Tuning a nanobody against a DUF995 protein

The target is a DUF995 domain-containing protein from Caulobacteraceae: MLPMIFALALSAAPAPQSNAMGGDWVVDLSAKESEPYFKGMSLVLEADGRVTGSFYDSAIEAGRWREARGRTCVSFRTSEGKGPYHTSACLKGGAVEGQTWAEHRNFVFVWNARRATPADRAAPWW

The starting nanobody, numbered sequentially along its chain: EVQLVESGGGLVQPGGSLRLSCVGSGRGFEDYEHGWYRQAPGQEPEFLARIARSGLLKYADSVKGRFTISRDLAKSTVYLQMDYLKPEDTAVYYCNAQSVFSGHNAWGQGTQVTVSS

In silico complex, binder last:
Amino acid sequence: MLPMIFALALSAAPAPQSNAMGGDWVVDLSAKESEPYFKGMSLVLEADGRVTGSFYDSAIEAGRWREARGRTCVSFRTSEGKGPYHTSACLKGGAVEGQTWAEHRNFVFVWNARRATPADRAAPWW
Amino acid sequence: EVQLVESGGGLVQPGGSLRLSCVGSGRGFEDYEHGWYRQAPGQEPEFLARIARSGLLKYADSVKGRFTISRDLAKSTVYLQMDYLKPEDTAVYYCNAQSVFSGHNAWGQGTQVTVSS
Repeated sequence: MLPMIFALALSAAPAPQSNAMGGDWVVDLSAKESEPYFKGMSLVLEADGRVTGSFYDSAIEAGRWREARGRTCVSFRTSEGKGPYHTSACLKGGAVEGQTWAEHRNFVFVWNARRATPADRAAPWW
Repeated sequence: EVQLVESGGGLVQPGGSLRLSCVGSGRGFEDYEHGWYRQAPGQEPEFLARIARSGLLKYADSVKGRFTISRDLAKSTVYLQMDYLKPEDTAVYYCNAQSVFSGHNAWGQGTQVTVSS
């Protein structure tokens, strides 16, 4: 676990260690290559084990992360106005592999994510 | 699979207004997020507005304050209200629908808007 706690107030310590899974990601939801469907994900992994940010245009709620068994993973909830979506995702080889359980819809969607570039963040779907 | 049909385009004078409609057919309209795009001849497509399934709105800077996206789920219809139209708003306007549940990314055939004196 990071020895640094990101403290927004009054900390003289260096900024919390940046977790490799933190930052901006492009989530690929495309069913087929000819019909691209992308969404943004922004992750802040805090030293105290919290995850904040956004996924699929929704604020992350109750987010947690842990590094264990050789991998870093996050779990979090989003709502998008209709009910809980639960996401579990792990960093693997510079990419993120994840799945989201739309509990209220009895549906799971599986996705991969790659690092966002400046061009991605300027895209209309971001 | 949803199918989309745009309507409401036409010729309008600068400063005028138009309201575009995009009627969806097929199941699950409420599972989609919807958007409006436009393309003028010889130009790349331009994003205008999006409404998420939650109702969250996003606008391109070029139209913010002049264009308003809205949705009537009971009628399976998405609207684009366009006010204070300018000649540079002349384009073919397309609606779009995307859903993670269907994996579908659907486009209408477009409706022409021409802003001219």

All structures and outcomes here are computed predictions rather than measurements.

With D31S and S54K, would the nanobody lose grip on the target? Yes, its predicted grip loosens sharply. In CDR1, Asp31 forms a salt bridge with target Arg105, and in CDR2, Ser54 rests against target Glu80. The mutant removes that acid and adds a long lysine, but its placement is too uncertain to blame either swap.

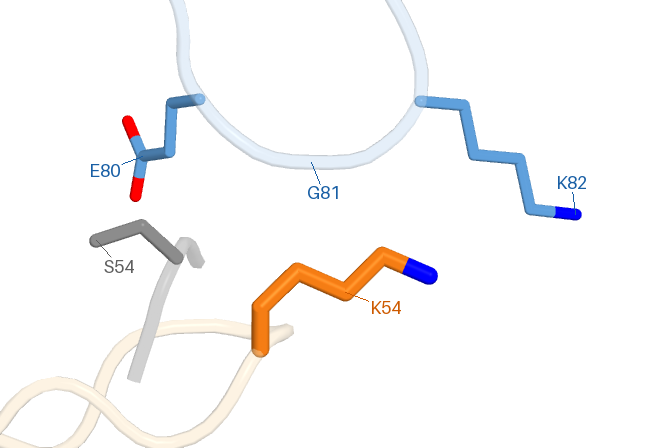
S54K near target Glu80, Gly81 and Lys82, with the old side chain gray, the new one orange and target residues blue. Dashes in these pictures mark polar contacts in a single prediction; the discussion ignores those that don't recur across predictions.

What do R50M and Q98I do to binding? Predicted binding is essentially unchanged. Methionine in CDR2 removes Arg50's like-charge encounter with target Lys39 but finds no lasting partner. In CDR3, isoleucine lies against target Tyr37, as glutamine does. The starting design remains the current lead.

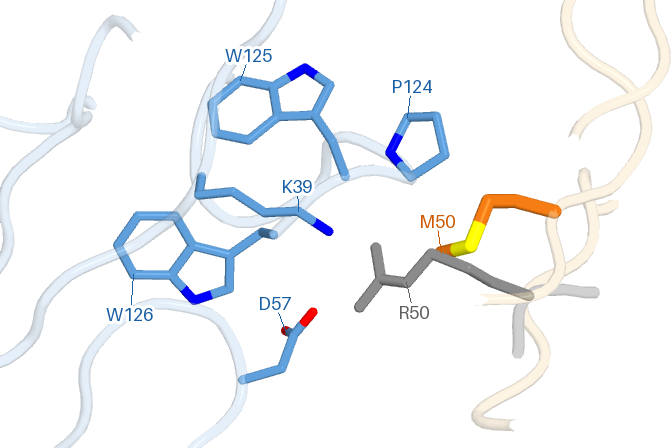
R50M with target Lys39, Asp57 and Pro124 to Trp126.

After R53L and N105D, does binding go down? Yes, it is predicted to fall steeply. The swaps remove CDR2 Arg53's salt bridge to target Glu80 and put an acid where CDR3 Asn105 hydrogen-bonds to the backbone of target Pro36. The model cannot place this mutant reliably, leaving the cause open.

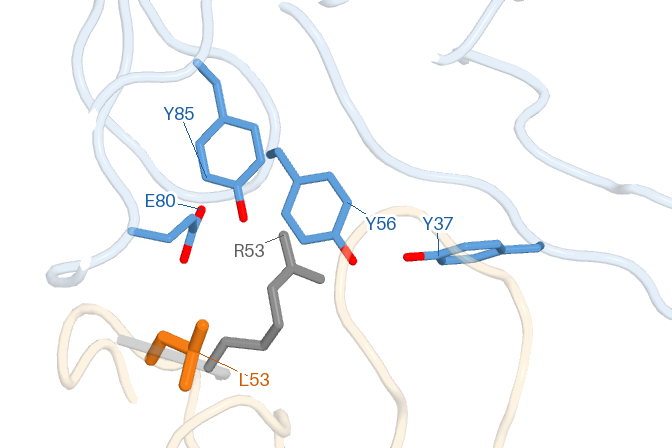
R53L with target Tyr37, Tyr56, Glu80 and Tyr85.

Is Q98Y beneficial? No, it is computed to be inconsequential. Tyrosine keeps glutamine's contact with target Tyr37. Elsewhere, CDR2 gains packing against target Asp57 while binder Asn105 loses its hydrogen bond, changes that may cancel.

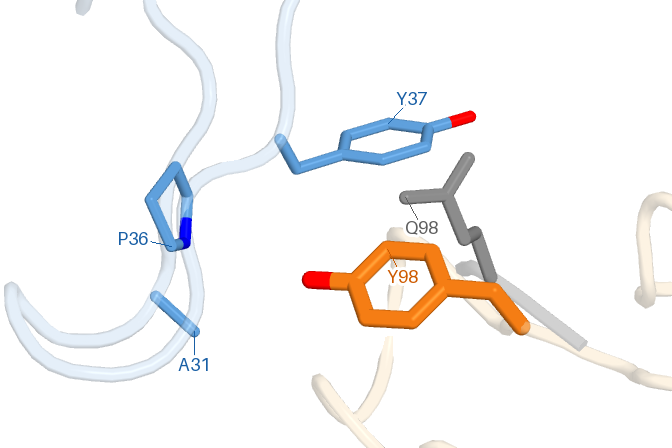
Q98Y with target Ala31, Pro36 and Tyr37.

Could R50H, A52Y, S99M and F101Y give a tighter hold? No, the predicted hold is far looser. Binder Ala52 and Ser99 only graze target Glu80 and Tyr37, while Phe101 nestles among target Tyr85, Ala102, Arg105 and Phe107. Added bulk may crowd these sites, but no dependable arrangement emerges to test that idea.

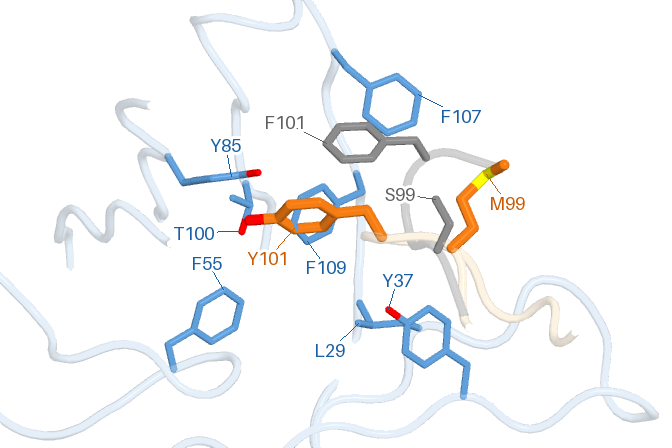
F101Y and S99M, laid onto the earlier design's pose, with target residues including Tyr37, Tyr85, Phe107 and Phe109.

Following N105F, how does the mutant compare with the current lead? It is predicted to bind comparably. Phenylalanine cannot make asparagine's side-chain hydrogen bond to target Pro36, and leans on target Glu35 instead, apparently an even trade.

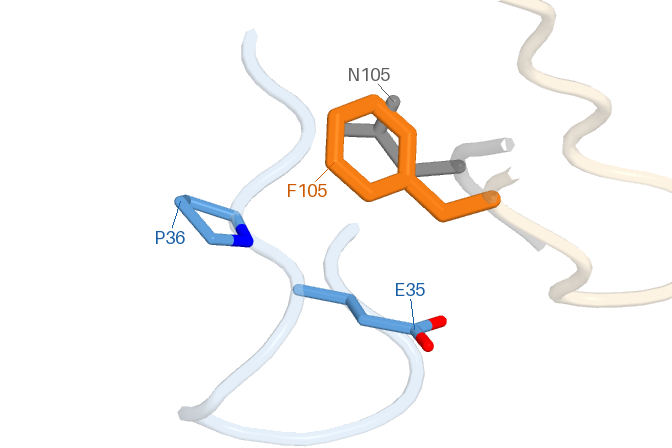
N105F with target Glu35 and Pro36.

Would N105Y cost the nanobody its grip? No, the modelled grip stays about the same. Tyrosine also leans on target Glu35, and hydrogen-bonds to the backbone of target Ser34 rather than Pro36. Neither aromatic ring improves on asparagine.

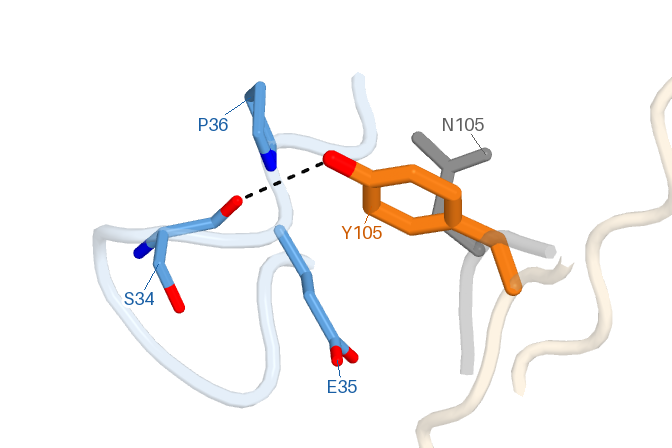
N105Y with target Ser34, Glu35 and Pro36.

What consequence do F101W and H104T have? Predicted binding becomes weaker. In CDR3, His104 only brushes target Glu35, whereas Phe101 is well surrounded. Tryptophan may be too large for that aromatic niche, though the swaps come together and the mutant's position is uncertain.

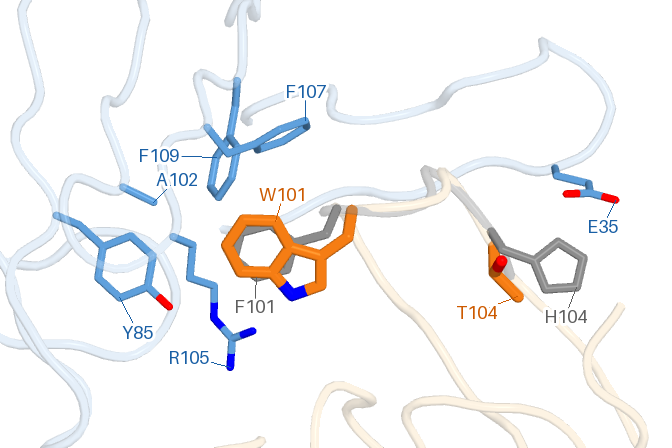
F101W and H104T with target residues including Glu35, Tyr85, Arg105 and Phe107.

Does binding drop with R53L alone? No, predicted binding rises, and this mutant becomes the current lead. Leucine packs against target Glu80 in place of the salt bridge. Nearby, binder Ala52 and Ser54 engage target Asp57, and Arg50 reaches the backbone of target Trp126, although binder Lys58 and Asn105 lose hydrogen bonds. The shorter side chain may seat CDR2 better. This also casts suspicion on N105D in the earlier pair, perhaps because it puts an acid near target Glu35.

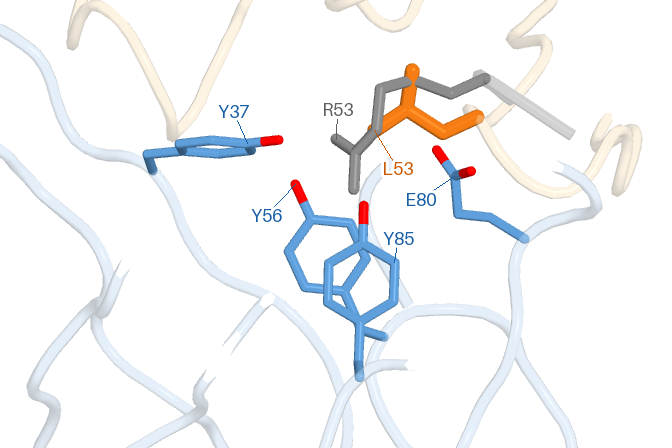
R53L with target Tyr37, Tyr56, Glu80 and Tyr85.

Can G28D and Q98H be regarded as beneficial? Yes, the prediction improves, and both swaps enter the current lead. CDR1 position 28 has no lasting target contact before or after. His98 keeps the packing on target Tyr37 but loses a hydrogen bond that Gln98 now makes to the target's Pro36 backbone. These contacts do not explain the gain.

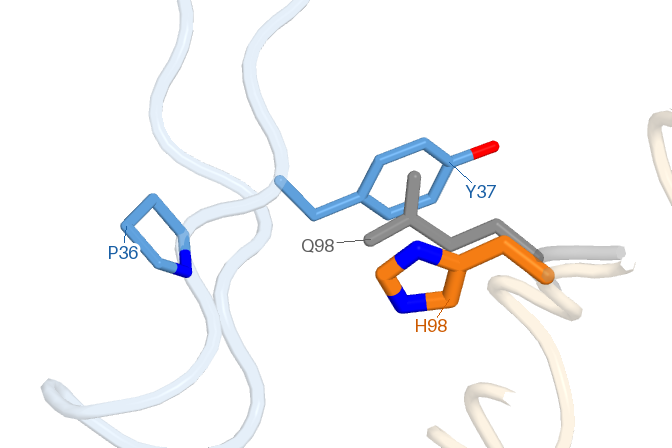
Q98H with target Pro36 and Tyr37.

Could D31A, H98G, S102R and H104G tighten the hold? Yes, the computed hold is tighter, making this mutant the current lead. Alanine gives up salt bridges to target Lys82 and Arg105, while Arg102 forms one with target Glu35, where serine had no partner. Both new glycines only skim the target, yet binder Ser99 gains a backbone hydrogen bond to target Tyr37, and binder Gly103 pairs with the backbone of target Ala31. Shedding two histidines may let CDR3 settle closer, though no single swap can take the credit.

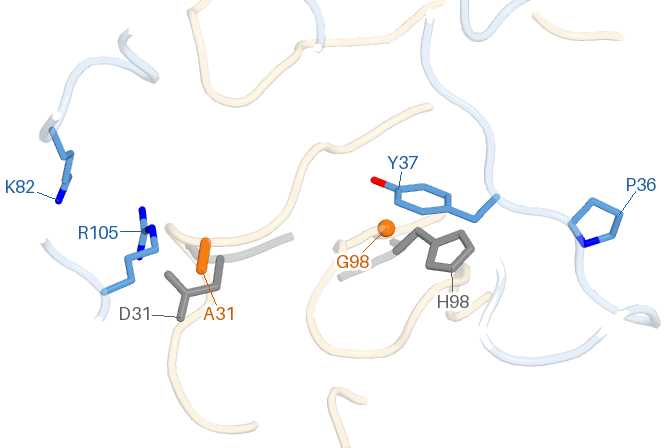
D31A and H98G with target Pro36, Tyr37, Lys82 and Arg105.

How does a mutant with A31D, L53R, G98Q and G104H compare with the current lead? It is predicted to bind far worse. These starting residues restore salt bridges to target Arg105 and Glu80, and Gln98 packs on target Tyr37. However, binder Arg53 also approaches the positive target Arg105, binder Glu33 loses target Tyr37, and binder Arg50 loses a hydrogen bond to target Trp125. Extra salt bridges apparently cannot make up for a poorer fit.

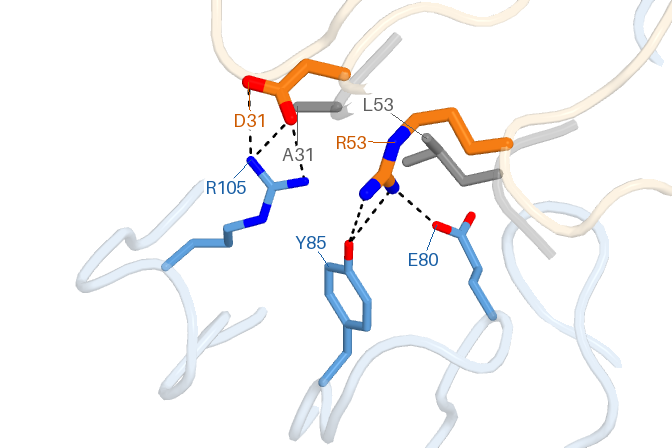
L53R and A31D with target Glu80, Tyr85 and Arg105.

With G104R and N105A, would the grip loosen? Yes, the model expects it to. Arg104 lies against target Glu35 without forming a salt bridge. Alanine gives up the packing that binder Asn105 now has on target Tyr37, and binder Glu33 stops packing on that ring too. Either swap could be responsible.

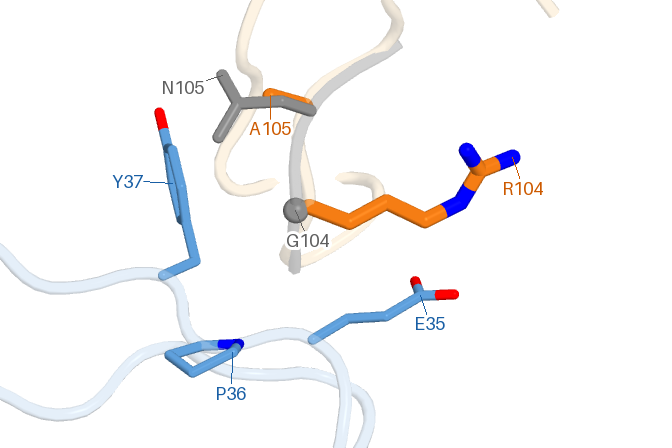
G104R and N105A with target Glu35, Pro36 and Tyr37.

What do R50S and F101L do to binding? Predicted binding becomes much weaker. Binder Arg50 by now forms a salt bridge with target Asp57 and hydrogen-bonds to the backbone of target Pro124, Trp125 and Trp126, and serine keeps none of this. Methionine was tolerated before that network existed. Leu101 retains target Phe107 but loses target Arg105, so both swaps may contribute.

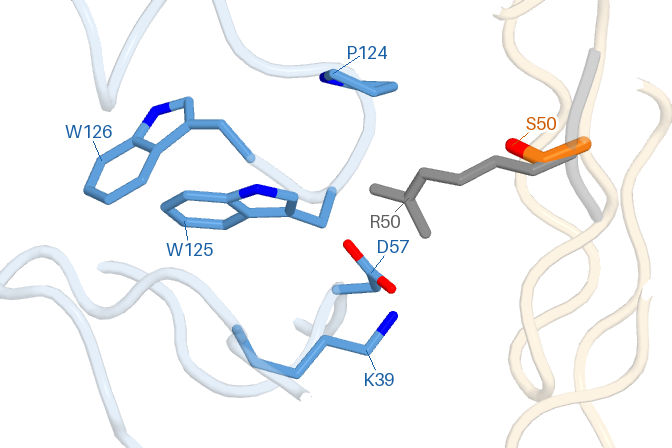
R50S with target Lys39, Asp57 and Pro124 to Trp126.

After G104Y, does binding go down? Yes, predicted binding declines. The new ring rests on target Glu35, which glycine only brushes, but binder Glu33, Leu53 and Lys58 lose their packing on target Tyr37, Glu80 and Pro124, respectively. Bulk here seems to shift the whole nanobody.

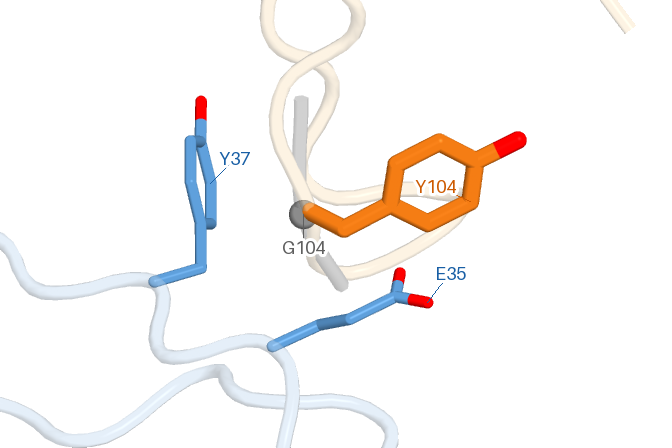
G104Y with target Glu35 and Tyr37.

Is G98L beneficial? No, it is predicted to be strongly detrimental. Leucine packs on target Tyr37, but binder Glu33 loses its hydrogen bond and packing there, and binder Glu30 leaves target Lys82. Large residues were tolerated at position 98 earlier, so the need for space probably belongs to the remodelled CDR3.

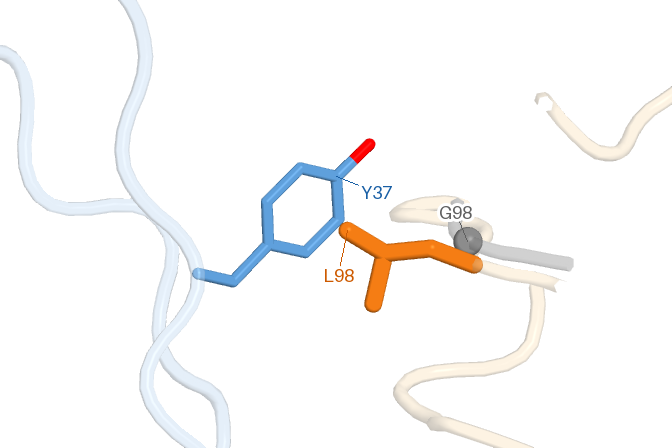
G98L with target Tyr37.

Could R102K give a tighter hold? No, the predicted hold stays similar, and the current lead keeps arginine. Lysine preserves the charge but loses the salt bridge to target Glu35, merely grazing target Ala31. That bridge therefore seems dispensable.

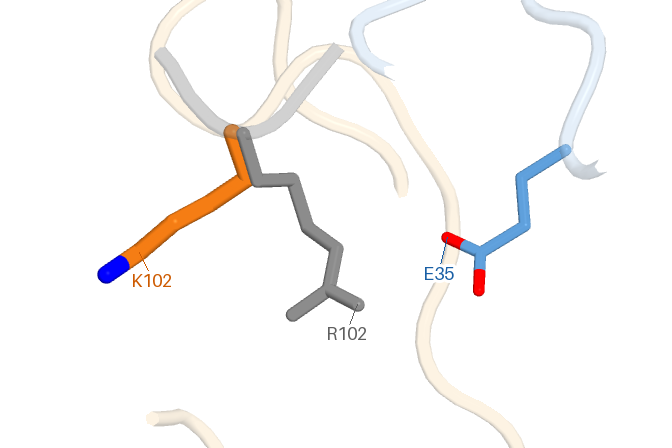
R102K with target Glu35.

Following R102K and G104I together, how does the mutant compare with the current lead? It is predicted to bind far worse. Neither new side chain keeps a target contact, and the backbone hydrogen bonds from binder Ser99 and Gly103 vanish. Since R102K alone is neutral, isoleucine is the likely cause, perhaps because its branched side chain prevents a loop shape that glycine allows.

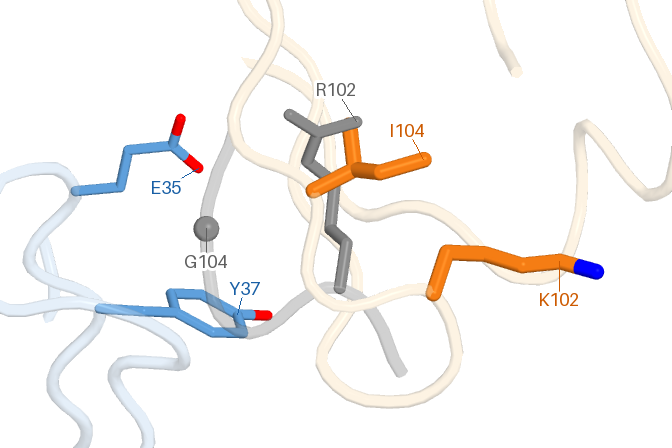
R102K and G104I with target Glu35 and Tyr37.

The best design overall carries G28D, D31A, R53L, Q98G, S102R and H104G. It is predicted to bind far better than the start, with moderate confidence in its interface.

Its sequence is: EVQLVESGGGLVQPGGSLRLSCVGSGRDFEAYEHGWYRQAPGQEPEFLARIALSGLLKYADSVKGRFTISRDLAKSTVYLQMDYLKPEDTAVYYCNAGSVFRGGNAWGQGTQVTVSS

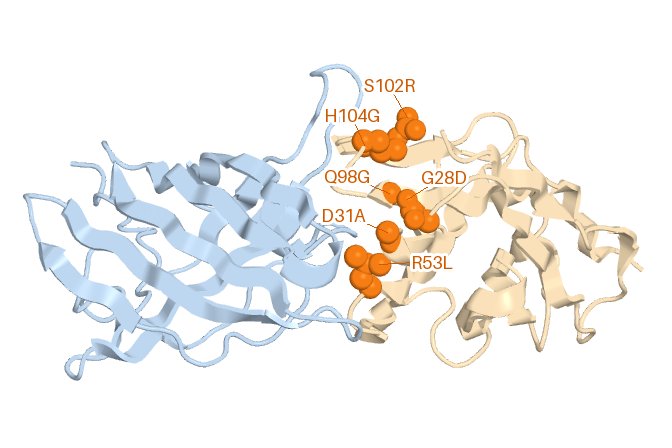
The final complex, with the target pale blue, the binder pale orange and side chains that differ from the start as orange spheres.

So what does this target want? The predictions favor a hydrophobic CDR3 tip, with Val100 against target Leu29, Tyr56, Phe107 and Phe109, and Phe101 against target Arg105 and Phe107. They favor glycines at binder positions 98 and 104, which appear to let the loop's backbone bond to target Tyr37 and Ala31, while binder Glu33 engages target Tyr37 and Lys39. In CDR2, they favor leucine at 53 against target Glu80, and Arg50's long, positive side chain reaching target Asp57 and the C-terminal backbone. Arginine or lysine serves at binder position 102.

They argue against bulk at 98 or 104 in this loop and, less firmly, against an acid at binder position 105 or replacing Phe101, whose swaps all came with others. Close fit appears to matter more here than added salt bridges.